# Binding a helix and strand on a DUF4325 protein

A phenylalanine projecting from a helix marked this site on the target, a DUF4325 domain-containing protein from Fusobacteriia. Nearby lay a strand and a second helix bearing lysines. The binder was a 66-residue miniprotein with three helices. All structures and binding outcomes described here were computed rather than measured.

Target sequence: MHIIVKNFLELGRDVLYSNIKRNFEKGKKLVLDFRGIDEIDEEFLGETLGRVIEEHNFQAISTQINFINVNNDIKKSIKKLI

Starting binder: SFRDRLRRIFRRVRDEARSNPGNARAILESLKDELVRLLRQDLSEEEREIVEEILREVYREMIEFV

In silico complex, binder last:
Amino acid sequence: MHIIVKNFLELGRDVLYSNIKRNFEKGKKLVLDFRGIDEIDEEFLGETLGRVIEEHNFQAISTQINFINVNNDIKKSIKKLI
Amino acid sequence: SFRDRLRRIFRRVRDEARSNPGNARAILESLKDELVRLLRQDLSEEEREIVEEILREVYREMIEFV
Repeated sequence: MHIIVKNFLELGRDVLYSNIKRNFEKGKKLVLDFRGIDEIDEEFLGETLGRVIEEHNFQAISTQINFINVNNDIKKSIKKLI
Repeated sequence: SFRDRLRRIFRRVRDEARSNPGNARAILESLKDELVRLLRQDLSEEEREIVEEILREVYREMIEFV
């Protein structure tokens, strides 16, 4: 499942959270694509991806969730959730 | 100790990945897969906690190479 994060910045954090959670719980491999994002609100990321990470076994997280098009600032923000 | 052995393995793998960035994802993913397999064994609570700790470090390192 390919999730373009930028498409959810206006739709809201609850929509992104539900999309990640639903696809993750179906056992799908997820690619979170940060194209077009130079920096992201850490609270937004924490309430979406961060919630999914906290709610599930990390073994499954590490197997199913991958990232693309992340700059150094986004990498730093994601690593804070791990 | 078990913790010390796993940390030495992680450090060696991390240094290899950093020296070979074109293959870093594959190198780190190999260790990730080994740790995932280990978590499927009948580990003590302490051993499981240690393996999960190292798994987080490997995943965090993999993010550097995306």

That phenylalanine, target F58, met L55, R56 and Y59 of binder helix 3. Binder Y59 also touched target S62, F67 and I82 and hydrogen-bonded to the backbone of target I65. Binder helix 2 rested against target Q59 and S62.

## The helical faces around target F58 and S62

The first variant changed K to T at position 32, R to M at 56 and R to E at 60, and predicted binding was much weaker. Binder T32 only grazed target S62, while M56 still met F58 and I82. Binder E60 lost the arginine's contact with target K79 and its hydrogen bond to the I82 backbone, a plausible part of the cost.

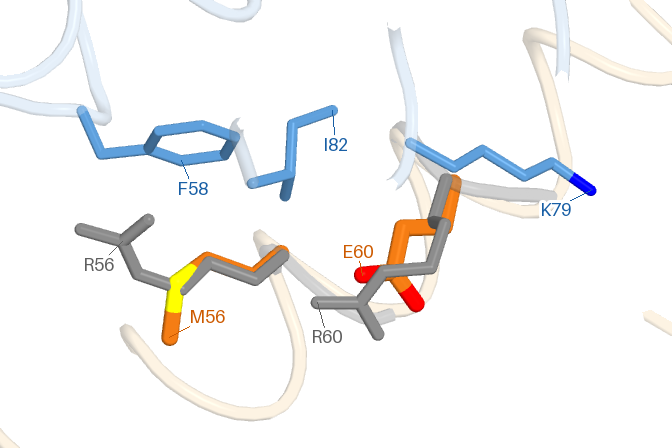
R to M at 56 and R to E at 60, with old side chains gray, new ones orange, and target F58, K79 and I82 blue. Dashes in these pictures mark polar contacts in a single prediction; the text counts only contacts that most of the models share.

With K to D at position 32, R to L at 40, I to A at 63 and E to V at 64, computed binding fell sharply. No reliable pose emerged. Alanine probably could not replace binder I63 against target F67, and valine could not form the salt bridge to target K79.

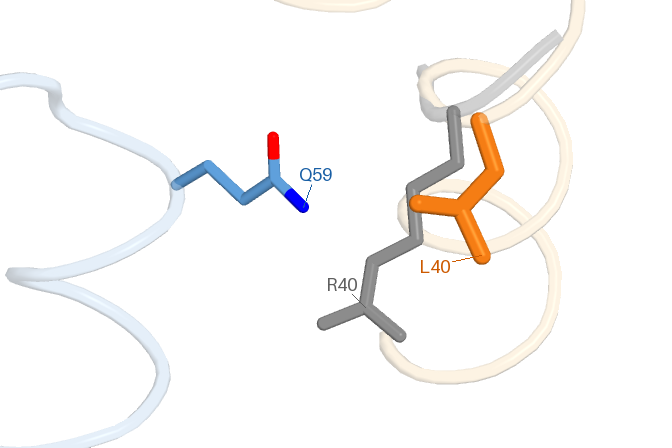
R to L at 40 near target Q59, overlaid on the earlier pose.

Changing L to F at position 55, R to K at 56 and V to A at 66 gave a poorer predicted binder. The larger binder F55 reached target Q59 and S62 as well as F58. Binder A66 met target F67 but gave up V70 and a backbone hydrogen bond to K75.

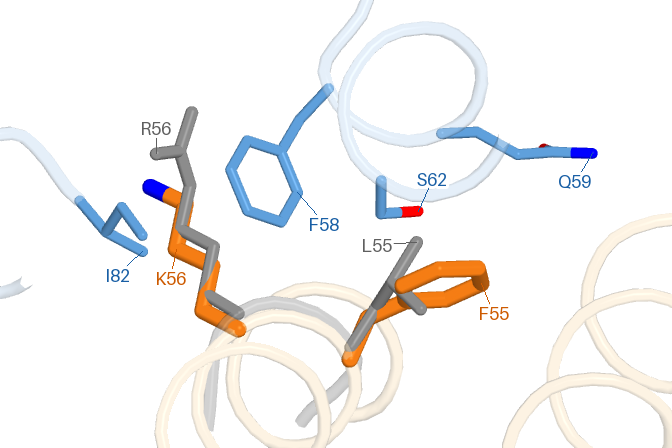
L to F at 55 and R to K at 56 beside target F58, Q59, S62 and I82.

After K to I at position 32, R to S at 40 and E to D at 64, computed binding went up, and this variant replaced the start as the current lead. Binder I32 stayed on target S62, S40 had no stable contact, and the shorter D64 kept the salt bridge to target K79. Binder V66 gained target F67, but such modest differences did not clearly explain the improvement.

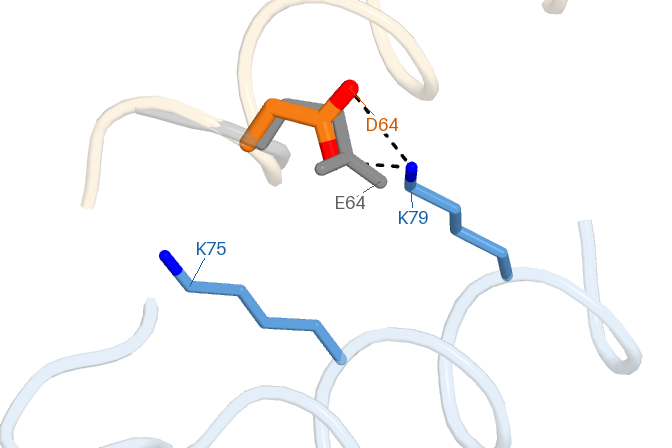
E to D at 64 beside target K75 and K79.

## The target strand and neighboring loops

Mutating E to D at position 52, M to Q at 62 and V to S at 66 improved the modelled interface, and all three were carried forward. Binder D52 and Q62 only brushed the target. Binder S66 traded the hydrogen bond to target K75 for one between its backbone and that of target N69, while binder E29 gained a salt bridge to target K29. Either new link may have helped.

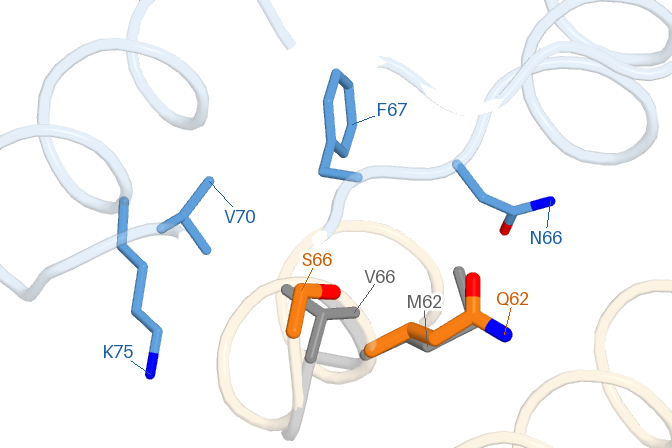
V to S at 66 and M to Q at 62 near target N66, F67, V70 and K75.

A variant with R to E at position 25, I to K at 32, V to R at 36 and R to H at 56 was predicted to bind far worse. Binder K32 and R36 made new hydrogen bonds, but H56 lacked the one that R56 had by then formed to the target I82 backbone. The salt bridge to target K29 also disappeared.

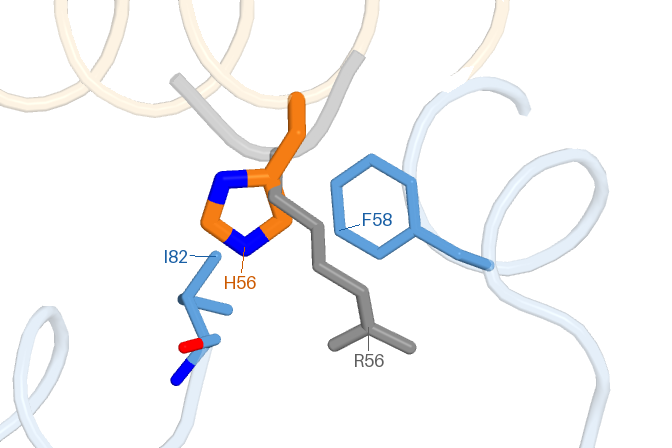
R to H at 56 beside target F58 and I82.

The modelled interface deteriorated greatly with E to D at position 29, L to I at 55, Y to H at 59 and I to V at 63. The pose was too uncertain to read contacts from. Shrinking binder Y59 and I63 together may have left too little nonpolar surface against target F58 and F67.

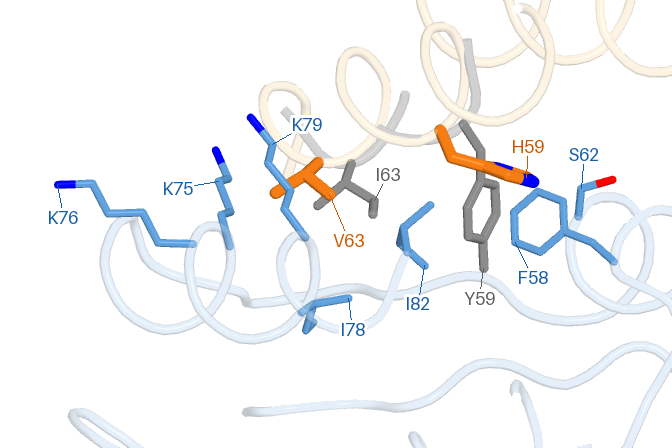
Y to H at 59 and I to V at 63, overlaid on the earlier pose near target F58, S62, K75, K79 and I82.

Combining R to L at position 25, I to K at 32, Q to M at 62 and S to V at 66 left predicted binding about the same, so the current lead stayed. Binder K32 hydrogen-bonded to the target S62 backbone, and binder V66 returned to target V70 and K75. These contacts may have offset the lost links to target K29 and N69.

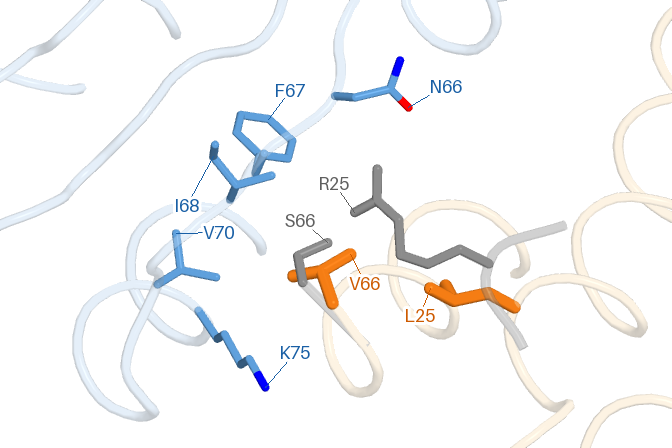
S to V at 66 and R to L at 25 near target N66, F67, I68, V70 and K75.

## Target T63 and the aromatic center

With R to L at position 25, D to Y at 33, L to M at 39 and S to T at 44, predicted binding was stronger, making this the current lead. Binder D33 had hardly reached target T63, whereas Y33 lay against it and hydrogen-bonded to target K29. Tyrosine's ring and hydroxyl suit that double role, although its effect was not isolated. Binder M39 stayed on target Q59, and L25 and T44 had no stable contacts. Elsewhere, binder V36 gained target T63 and binder Q62 bonded to target N66, while the N69 bond was lost.

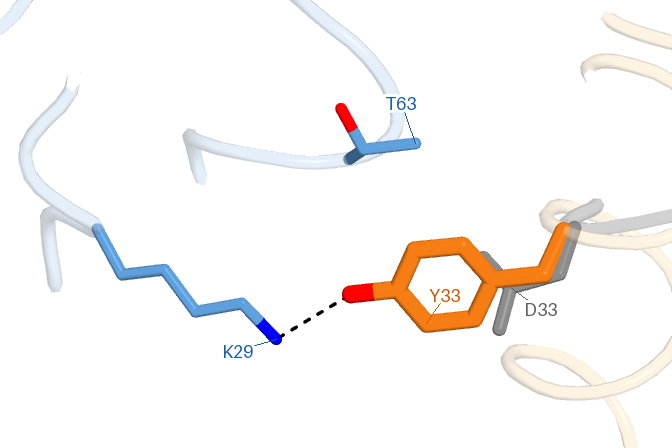
D to Y at 33 beside target K29 and T63.

Changing E to Q at position 29, I to S at 32 and Y to W at 59 produced a much poorer predicted binder. Binder W59 kept the backbone bond to target I65 and also reached I53, I61 and I78. However, binder Q29 exchanged its salt bridge for a hydrogen bond to target N66, binder S32 lost target S62, and binder R56 lost target I82. Broader packing at the center did not rescue the combination.

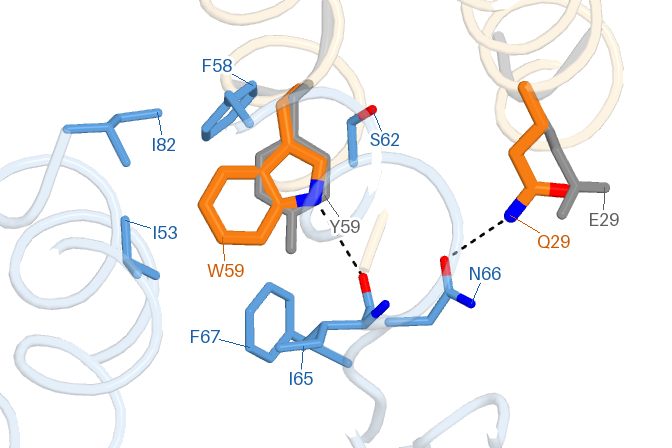
Y to W at 59 and E to Q at 29 among target I53, F58, I65, N66 and F67.

Computed binding dropped steeply after I to V at position 32, L to F at 55, R to Y at 60 and I to L at 63. Binder Y60 bonded to the backbones of target K79 and I82, and L63 added target I78. Yet binder Y33 and V36 lost their packing, suggesting that a bulkier helix 3 had unseated helix 2.

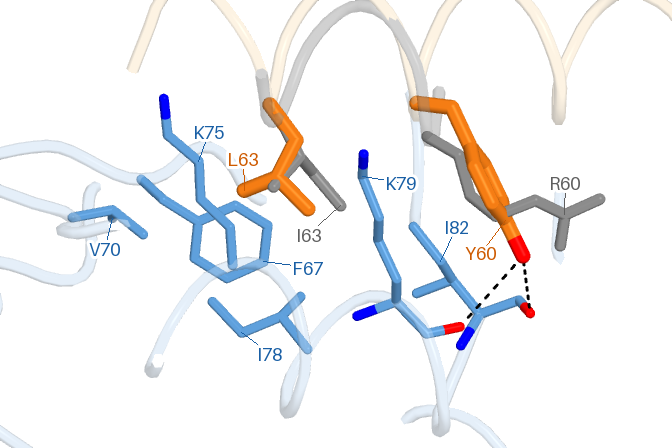
I to L at 63 and R to Y at 60 near target F67, I78, K79 and I82.

The variant with I to K at position 32, M to A at 39 and I to V at 54 was predicted to bind worse. Binder K32 gained contacts and V54 remained off the interface, but the small A39 scarcely reached target Q59. That gap may have mattered, along with binder V36 leaving target T63 and binder Q62 losing its bond to target N66.

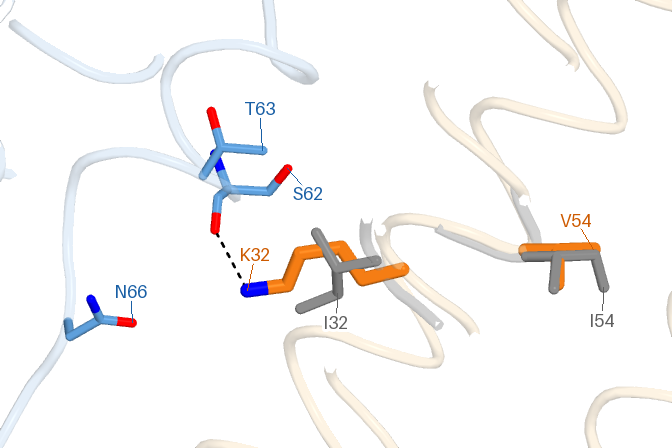
I to K at 32 and I to V at 54, with target S62, T63 and N66.

Mutating E to F at position 29, V to L at 36 and R to K at 56 made predicted binding far weaker. Target K29 lost both its salt bridge and its hydrogen bond with binder Y33. Binder L36 kept target Q59 but not T63, and binder K56 packed as arginine had without bonding to the target I82 backbone.

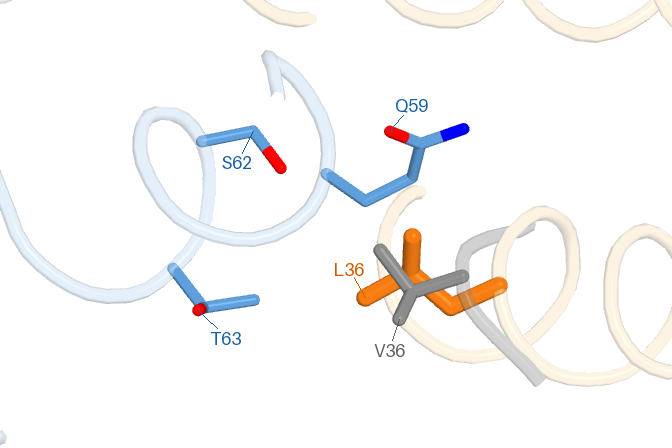
V to L at 36 beside target Q59, S62 and T63.

## The rim near target K79 and I82

With Y to F at position 33, R to L at 56 and Y to F at 59, the modelled interface deteriorated severely. All three binder residues kept their packing partners but lost their hydrogen bonds, respectively to target K29 and the backbones of I82 and I65. This suggested that the polar tips mattered, although their contributions could not be separated.

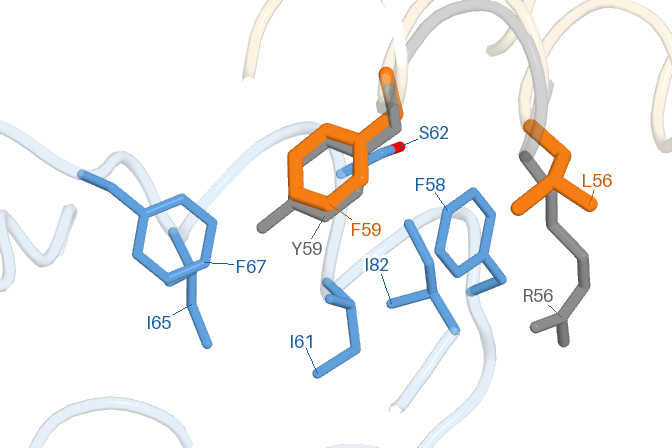
Y to F at 59 and R to L at 56 among target F58, S62, I65, F67 and I82.

Computed binding was essentially unchanged by F to M at position 2, D to A at 4, E to P at 45 and I to V at 63, and none was kept. The first three lay off the interface. Binder V63 retained target F67, K75 and K79 and added I78, so a slightly smaller branched side chain appeared acceptable.

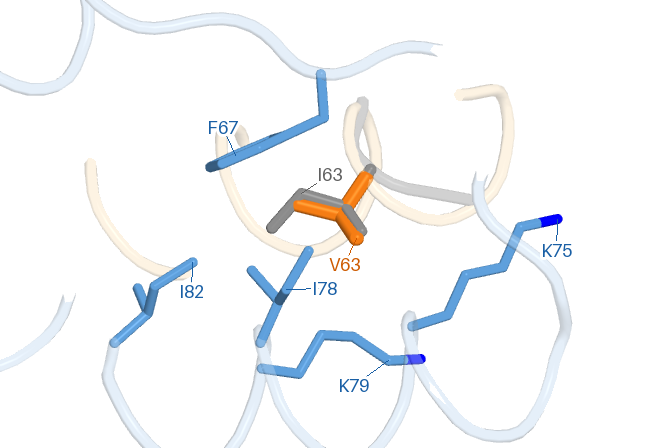
I to V at 63 beside target F67, K75, I78, K79 and I82.

Changing Y to R at position 33, D to L at 52 and R to Y at 60 weakened predicted binding. Binder R33 placed a positive charge near target K29, probably turning attraction into repulsion, and binder R56 lost its bond to target I82. New contacts from binder L52 to target Q59 and from binder Y60 to the target K79 backbone did not compensate.

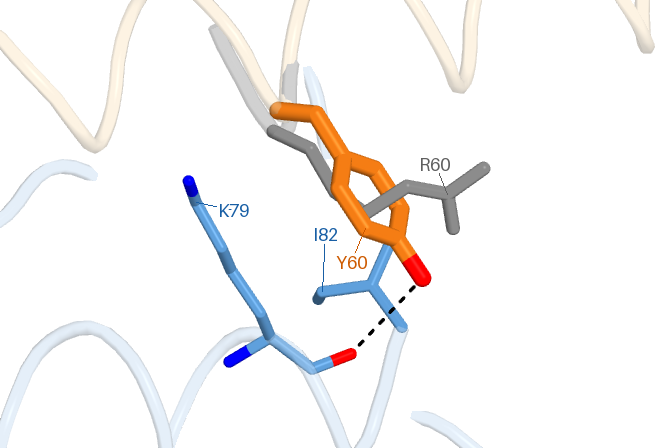
R to Y at 60 beside target K79 and I82.

## The interface as a whole

The best design was the variant that introduced binder L25, Y33, M39 and T44, on top of the earlier I32, S40, D64, D52, Q62 and S66. It was predicted to bind far better than the start, with a confidently modelled interface.

Final binder: SFRDRLRRIFRRVRDEARSNPGNALAILESLIYELVRLMSQDLTEEEREIVDEILREVYREQIDFS

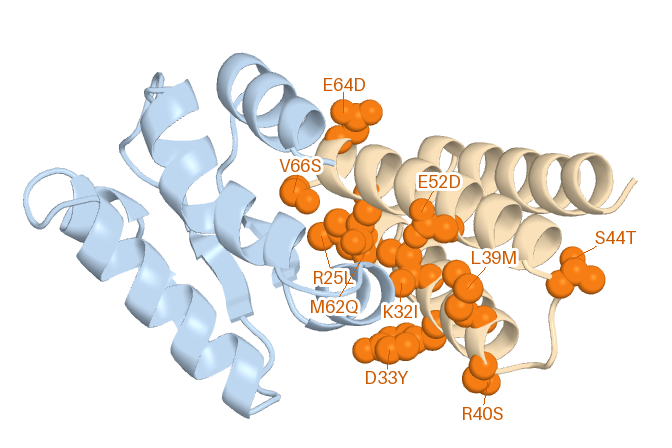
The final complex, with the target pale blue, the binder pale orange and side chains that differ from the start as orange spheres.

Because mutations came in groups, the preferences at single positions remained inferences. On binder helix 3, the predictions favored side chains that both packed and hydrogen-bonded: Y59 against target F58, F67 and the I65 backbone, and R56 against target F58 and I82. Around these they favored leucine at 55, arginine at 60, glutamine at 62, isoleucine or valine at 63, and an acid at 64 facing target K79.

On binder helix 2, they favored E29 and Y33 as partners for target K29, with nonpolar I32, V36 and M39 covering target Q59, S62 and T63. The changes to avoid were removing the polar tips at binder positions 33, 56 and 59, placing positive charge beside target K29, and adding bulk to one helix at the expense of the other's contacts.